A tryptophan on a loop of the target offers a broad aromatic face, and the starting design gathers several hydrophobic side chains around it. The target is the type IV secretion system putative lipoprotein VirB7 from Pasteurellaceae, and the binder is a 78-residue, three-helix minibinder.

Target sequence: MKKYFLLLSSLTLLTGCAQLDAIKREVVPPSFTAKDFIGMWYCSSSYGDWNIITKEYYDIQPNGMMKNTGTVTAPLLSGGIDLKYEYSINAYWQIDGWYLVQKQAGKGKVVRKHDPRALAAMNKDPKLKQRELKLYNTFKNMASGNHSARRQIESVNATEFTTLANTSAEICSRVN

Starting binder: MFFLDDFFDLLLDLILKSGNPSPEQRREFRKLRREIREERKKNGGPDPRKDRRLFERFMKFMKKNKDLFDEALERFLE

Predicted complex (target, then binder):
């Protein structure tokens, strides 16, 4: 009886240590710093089941500025014909804990770069032309706005980083 | 790209406001979005592996329910 009582006391102490470990479970700080992101990156994102793809360069500068230039390809015309836009946007950037934060700096640019098949399809079908105009004006208006983004940094090393948003995963490879 | 993130967040909201999800689709959609938001609000940041798993669960839901997401985009472009 006393032997089992002492063993129960030891089990109670072990349970107490487990509770202390749970209480002391610390938030792990990120293993990266802002310096890890400086430089030129080629990034690719896909937006879920809409099959909208971005491919862009990030020029991330030590002065807190970055420039995003690239393309959006979107299969938004019937028959699998893709729309293509080029864009250029400057931003302020910072690392906020686990987040790459970008805040638009000045007005961005969006330019139509549609292939001849897409242009022909829109010339034959006023509904397709109106759909493209709506999308183009939407992208132009958004590029003229004051947008901010927070993308959760999943991983980073010397040659690659990845981020997550609600509907996209982005993979960036260091250039040069 | 940051302004496309906002565009797609708008489309996701249109599914709930003006789409026709079934009660099961609506409940699962709201649950997944809430779980992702809660993970990303954590003090000290998200657990990267859990955040990836939540993202992948949401992508599976979008693929399973592709017609719902395509309809939202179609309505926006009308």
């Amino acid at each position: 009886m006393k032997k089992y009582f002492l063993l129960l006391s030891s089990l109670t102490l072990l349970t107490g240590c487990a509770q202390l470990d749970a209480i002391k479970r610390e938030v792990v700080p990120p293993s990266f710093t802002a310096k890890d992101f400086i430089g030129m990156w080629y990034c690719s994102s896909s937006y879920g089941d809409w099959n909208i793809i971005t491919k862009e360069y990030y020029d991330i500068q030590p002065n807190g500025m970055m420039k995003n230039t690239g393309t959006v390809t979107a299969p938004l015309l019937s028959g699998g014909i893709d729309l293509k836009y080029e864009y250029s946007i400057n931003a302020y950037w910072q690392i906020d804990g686990w987040y790459l934060v970008q805040k638009q700096a000045g007005k961005g640019k969006v330019v139509r770069k549609h292939d001849p098949r897409a242009l022909a399809a829109m010339n034959k079908d006023p509904k397709l032309k109106q759909r493209e105009l709506k999308l183009y004006n939407t992208f132009k208006n958004m590029a003229s706005g004051n947008h901010s983004a927070r993308r959760q940094i999943e991983s980073v090393n010397a040659t690659e980083f990845t981020t997550l948003a609600n509907t996209s995963a982005e993979i960036c490879s260091r250039v040069n | 790209m940051f302004f496309l993130d906002d565009f797609f967040d708008l489309l996701l909201d249109l599914i709930l406001k003006s789409g026709n999800p079934s009660p099961e689709q609506r409940r699962e959609f709201r649950k997944l979005r809430r779980e992702i938001r809660e993970e990303r609000k954590k003090n000290g940041g998200p657990d990267p592996r859990k955040d990836r798993r939540l993202f992948e669960r949401f992508m599976k839901f979008m693929k399973k329910n592709k017609d719902l997401f395509d309809e939202a985009l179609e309505r926006f472009l009308e």

All structures and outcomes here are computed, with no experimental measurement behind them. Each mutant carries several swaps in the binder and is compared with the baseline, the best design up to that point. Target residues are labelled as such, and all others belong to the binder.

## Mutant 1

With F2->L in the N-terminal loop and P46->S in the loop before helix 3, predicted binding is reduced. F2 lies across target I89, A91, Q102, Q104, H147 and A149, whereas the smaller leucine leaves I89, A91 and H147. S46 hydrogen-bonds to target Y99 but gives up proline's packing on target W98, Y99 and Q152. Lost nonpolar contact at either position could be responsible, and the baseline stays.

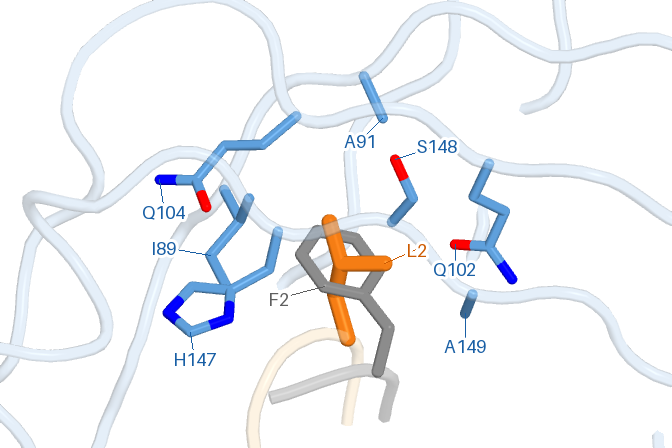
F2->L near target I89, Q102 and H147, with the old side chain gray, the new one orange and target residues blue. Here and below, any dashes link polar atoms that lie close in one sampled model; the description keeps to bonds found in a majority of the models.

## Mutant 2

M1->F, L4->M, D9->Q and R52->Y come together, and the modelled interface deteriorates. The pose shifts, with F1 adding packing on target T54 and F139 and M4 trading target V72 and F139 for I52. Q9 loses the hydrogen bond to target N166. In helix 3, Y52 packs on target A18, A22 and L164 but cannot keep arginine's salt bridge to target E154. The new packing may not repay the lost polar pairings.

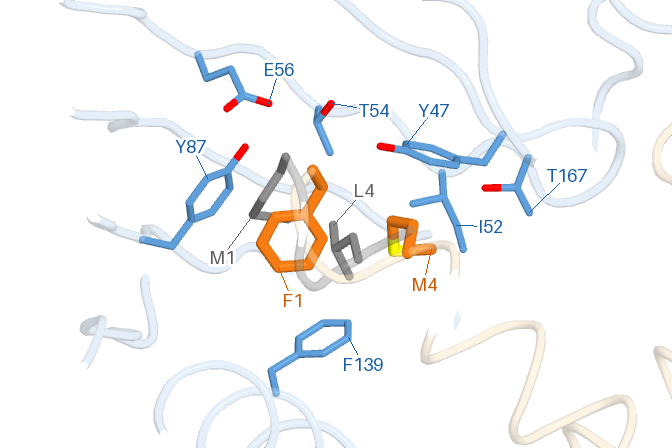
M1->F and L4->M among target Y47, I52, T54, Y87 and F139.

## Mutant 3

The swaps F3->D, L4->M and F76->L improve predicted binding. D3 gives up the ring's packing on target I89, F139, M142 and H147, M4 keeps only target Y47, and L76, at the end of helix 3, just grazes target K134. These losses do not explain the gain, which may come from a shift in pose: F2 now reaches target M142, and D5 bonds to the backbone of target N166. This mutant becomes the baseline.

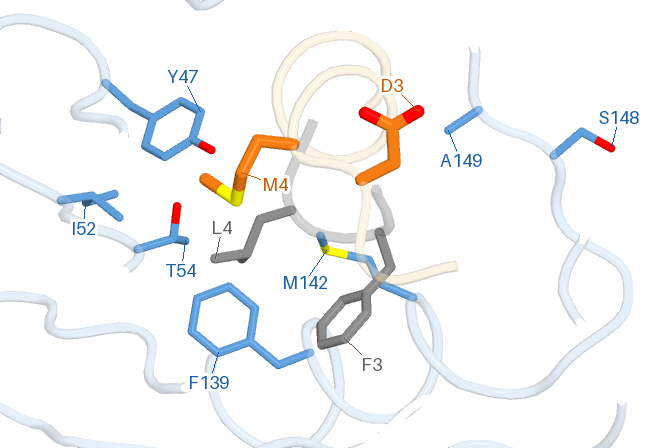
F3->D and L4->M beside target Y47, F139, M142 and S148.

## Mutant 4

Combining D5->T, N43->Q and L77->K sharply reduces predicted binding, and no reliable pose emerges. In the baseline, D5 in helix 1 hydrogen-bonds to the backbone of target N166 and T167, while L77 in helix 3 rests on target R131 and L135. Threonine lacks the carboxylate, and lysine would bring a positive charge near an arginine. Either seems likelier to matter than the loop residue N43, which only brushes target R150.

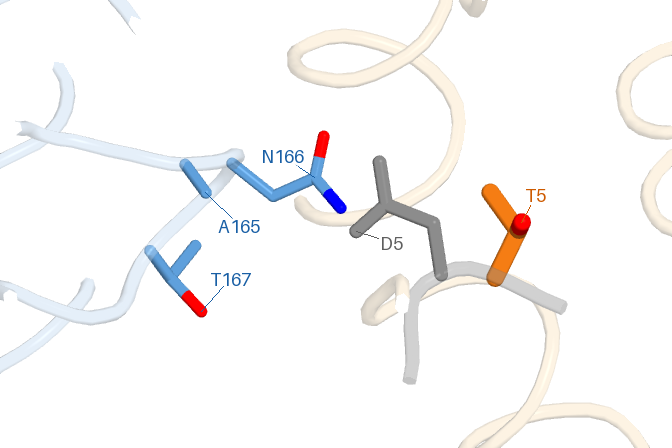
D5->T next to target A165, N166 and T167.

## Mutant 5

Under M1->V, F8->Q, R40->Q and R52->L, the modelled interface deteriorates severely, leaving the binder's placement uncertain. F8 in helix 1 normally packs on target Y47, W50 and T167, a largely aromatic surface that glutamine would probably cover poorly. M1 and R52 also lose side chains that touch target Q102 and L164, respectively, while R40 has little contact to lose. The individual costs cannot be separated.

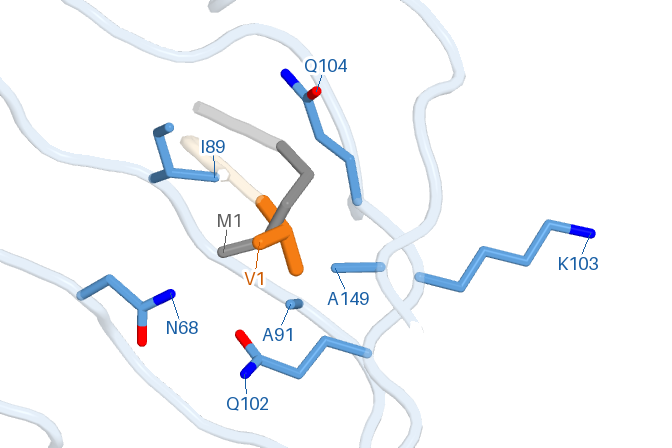
M1->V near target I89, Q102 and Q104.

## Mutant 6

I36->V, R53->E and E78->Q leave predicted binding essentially unchanged. Valine in helix 2 packs on target N166 as isoleucine does. Position 53 has no lasting contact with either charge, and the C-terminal residue only skims target K134 in both forms. These positions appear tolerant, and the baseline is kept.

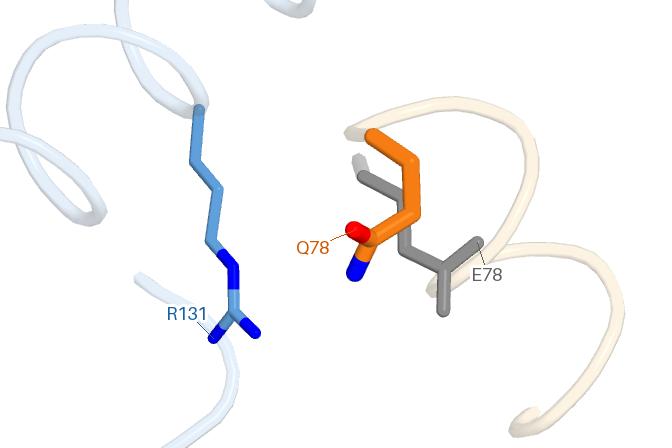
E78->Q shown with target R131.

## Mutant 7

With D47->T and L73->Y, the modelled interface improves. D47, in the loop before helix 3, hardly meets target Y99, whereas T47 packs on and hydrogen-bonds to target E26. A neutral hydroxyl plausibly suits that glutamate better than another acid would. In helix 3, Y73 keeps leucine's contact with target W50 and extends to target P75, packing on it and bonding to its backbone. Either swap may contribute, and both are carried forward.

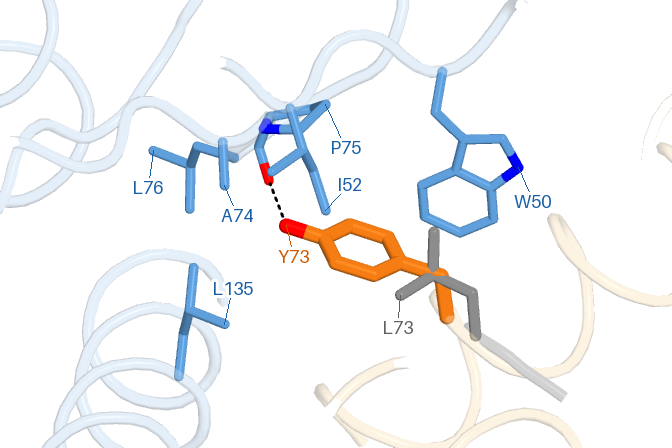
L73->Y beside target W50, P75 and L76.

## Mutant 8

Predicted binding is improved by F2->L, I36->M, P46->S and R49->A. L2 keeps phenylalanine's contacts with target V72, Y87, F139 and M142. M36 adds a bond from its backbone to target N166, and S46 bonds to target R150, replacing proline's backbone bond to target Y99. A49, early in helix 3, retains contact with target I23 and E26 and adds a backbone bond to target Q19.

F2->L and P46->S also make up mutant 1, but here both the pose and the accompanying swaps differ, which may account for the opposite result. All four swaps enter the baseline.

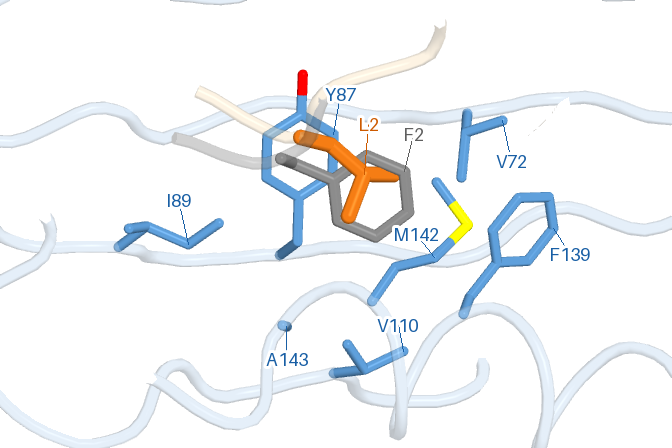
F2->L among target V72, Y87, F139 and M142.

## Mutant 9

F55->H and M59->Q, both in helix 3, give about the same predicted binding. H55 stays on target L164 and S168, leaves T167 and A169, and bonds to the backbone of target A165. Q59 exchanges packing on target Y47 and T167 for bonds to the backbone of target G48 and T167. Polar contacts seem to offset the lost packing, and neither swap is retained.

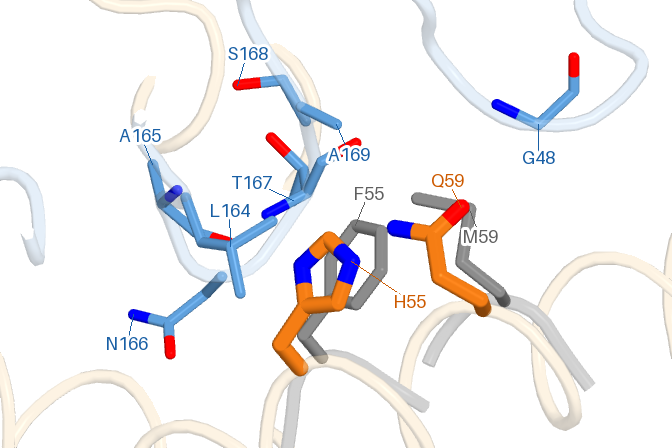
F55->H and M59->Q around target G48, L164, A165 and T167.

## Mutant 10

With M1->K, D5->T, E56->S and L77->R, predicted binding is greatly reduced and the model finds no dependable pose. Baseline M1 now packs on target R151, so positions 1 and 77 both put a positive charge where a nonpolar side chain meets a target arginine. D5 again loses its carboxylate, while binder E56 has only glancing contact with target A18 and Q19. Repulsion and lost hydrogen bonds are both plausible causes.

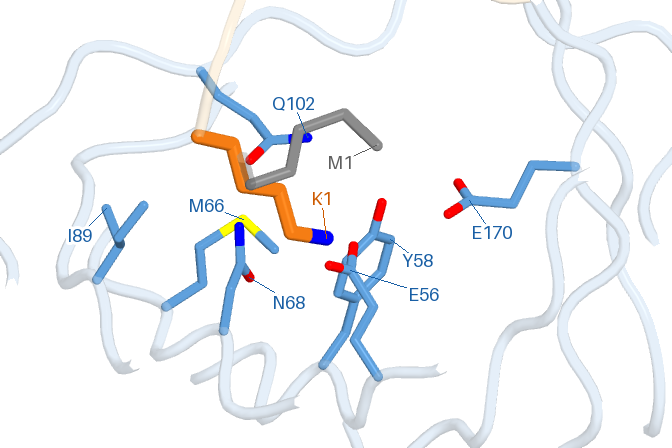
M1->K, overlaid on the baseline pose, near target E56, Y58 and E170.

## Mutant 11

The modelled interface deteriorates with M4->Y, K42->R and L54->K. Y4 keeps methionine's packing on target Y47, I52 and T54 and adds M142, but its neighbour D5 loses its bonds to the backbone of target N166 and T167. The bulkier ring may displace the start of helix 1. Elsewhere, R42 drops a faint contact with target R150 and K54 settles against target N166. The baseline stands.

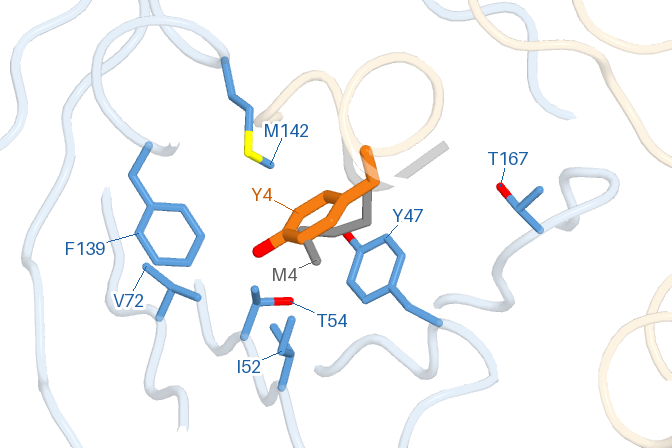
M4->Y against target Y47, I52, T54 and M142.

## Mutant 12

L2->A, L10->F and K50->I reduce predicted binding steeply, and the docking is no longer trustworthy. Baseline L10 and K50 scarcely reach target T138 and E26, respectively, while L2 fills the hydrophobic patch of target V72, Y87, F139 and M142. Alanine is probably too short for that patch, though the other swaps could contribute.

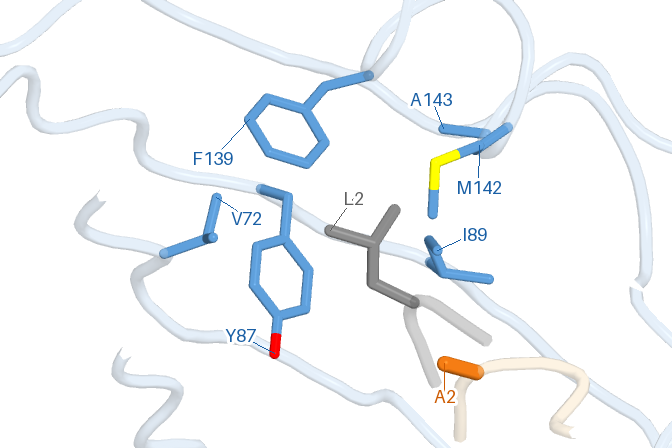
L2->A, overlaid on the baseline pose, among target V72, Y87, F139 and M142.

## Mutant 13

For F55->H, K64->E and D70->I, all in helix 3, predicted binding is roughly unchanged. H55 again trades some packing for hydrogen bonds, here to the backbone of target A165 and N166. Position 64 stays clear of the target, and I70 packs on target W50 as aspartate does. A more hydrophobic residue there brings no evident benefit, and the baseline remains.

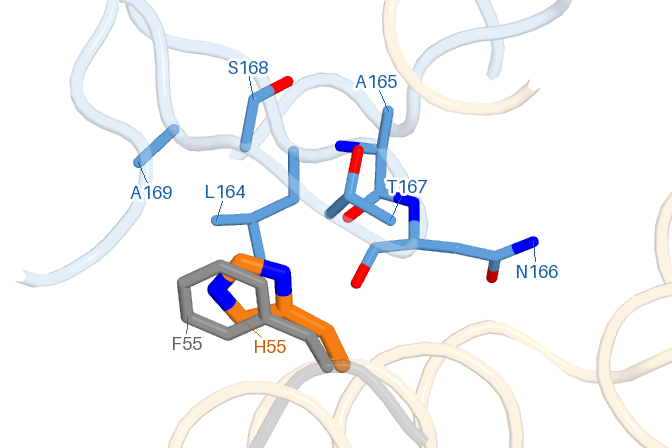
F55->H along target L164, A165, N166 and S168.

## Mutant 14

M1->R, R52->E, E74->N and L77->K make the modelled interface deteriorate drastically, with no convincing pose. In the baseline, R52 packs on target A18, Q19, A22 and L164 and forms a salt bridge with target E154, which glutamate would be expected to repel. N74 lacks the charge for E74's salt bridge to target R131. Positions 1 and 77 again turn positive beside target arginines, so any of the four could be costly.

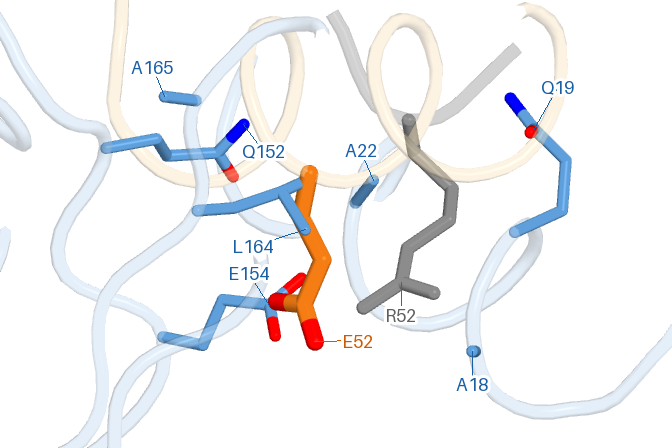
R52->E, overlaid on the baseline pose, near target A22, E154 and L164.

## Mutant 15

With L2->I, D5->T, S46->D and F55->L, predicted binding is much reduced. I2 keeps target Y87 and M142 but misses V72 and F139, and L55 leaves target L164. T5 makes only a faint contact with target T167, losing aspartate's hydrogen bonds. D46 exchanges the bond to target R150 for contacts with target S148 and A149 and a salt bridge to target R151. That new pairing apparently cannot offset the losses.

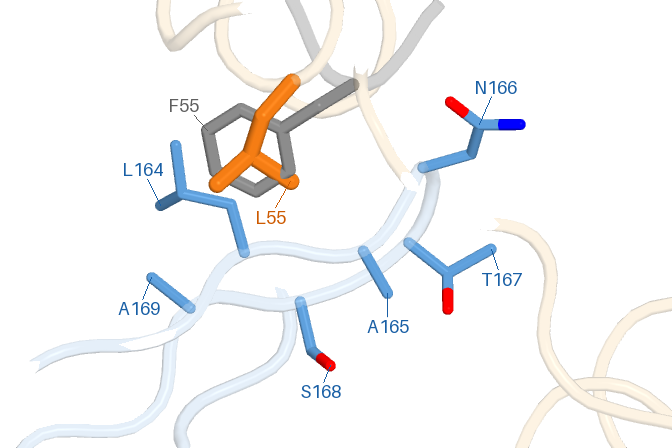
F55->L beside target L164, T167, S168 and A169.

## Mutant 16

D6->I, K50->R and F55->H leave the modelled interface about as good as before. In helix 1, I6 packs on target H147, which aspartate only grazes, while R50 loses a marginal contact with target E26. H55 keeps target L164 and S168 and bonds to the backbone of target A165. The small gains and losses seem to cancel, so nothing is carried forward.

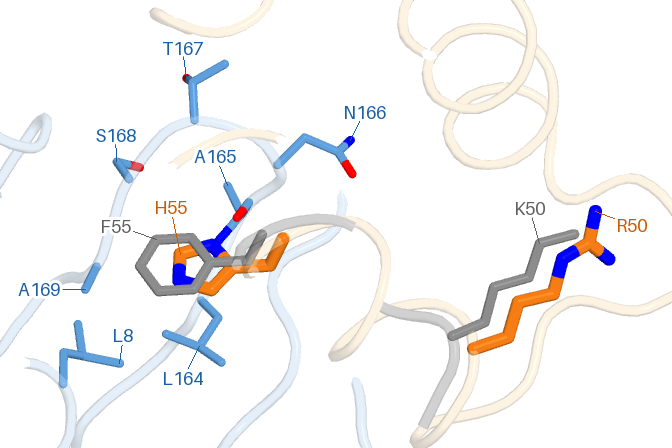
F55->H and K50->R with target L164, A165 and S168.

## Mutant 17

Predicted binding holds about level with F55->H, F58->L and M59->I. H55 bonds to the backbone of target A165 and N166, L58 packs on target N166 instead of T167, and I59 keeps target T167 but loses Y47. This face of helix 3 seems to accept modest reshaping, and the baseline is unaltered.

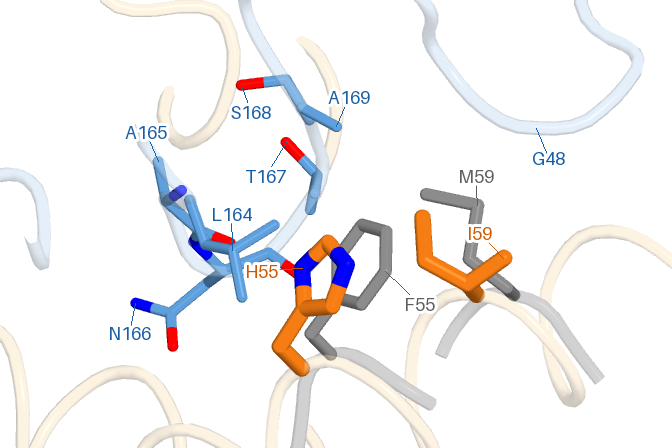
F55->H and M59->I near target G48, L164, N166 and T167.

## Mutant 18

D5->N, A49->N, F58->I and L76->I reduce predicted binding substantially. N5 still hydrogen-bonds to target T167 but loses the bonds to the target backbone, perhaps because an amide is a poorer acceptor than a carboxylate. N49 loses alanine's contacts with target Q19, I23 and E26, and neighbouring T47 and P48 also let go of target E26. I58 moves from target T167 to N166, and position 76 remains peripheral. The changes at 5 and 49 are the likeliest causes.

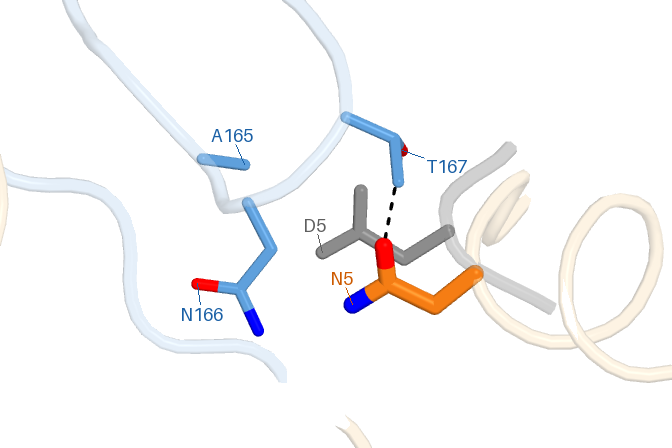
D5->N next to target A165, N166 and T167.

## The resulting design

The best design is mutant 8, which carries F2->L, F3->D, L4->M, I36->M, P46->S, D47->T, R49->A, L73->Y and F76->L. Its predicted binding is greatly improved over the start, and its interface is modelled with confidence.

Final binder: MLDMDDFFDLLLDLILKSGNPSPEQRREFRKLRREMREERKKNGGSTPAKDRRLFERFMKFMKKNKDLFDEAYERLLE

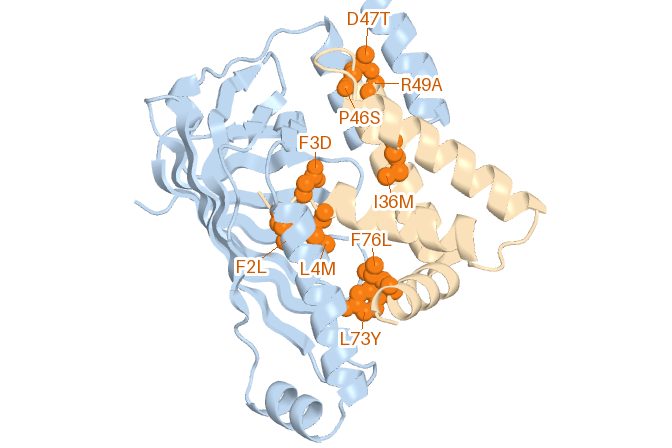
The final complex, with the target pale blue, the binder pale orange and side chains that differ from the start as orange spheres.

## What this target wants

No swap is tested alone, so these preferences are inferences. The predictions favor hydrophobic cover for target W50, supplied by F8, L11, M62, F69 and Y73, with the tyrosine also reaching the backbone of target P75. They favor leucine or phenylalanine at position 2, against target V72, Y87, F139 and M142, and methionine at 4, against target Y47, I52 and T54.

Among polar contacts, they favor aspartate at 5 for the backbone of target N166 and T167, arginine at 52 for target E154, and glutamate at 74 for target R131. Threonine at 47 and a small residue at 49 appear to suit the target helix bearing Q19, I23 and E26. Position 55 takes phenylalanine or histidine against target L164, and positions 53, 64 and 70 seem tolerant.

The predictions argue against replacing D5 or R52, since every mutant that does so falls below its baseline. They also disfavor alanine or isoleucine at 2, tyrosine at 4, glutamine at 8, and positive charge at 1 or 77, where methionine and leucine lie against target arginines.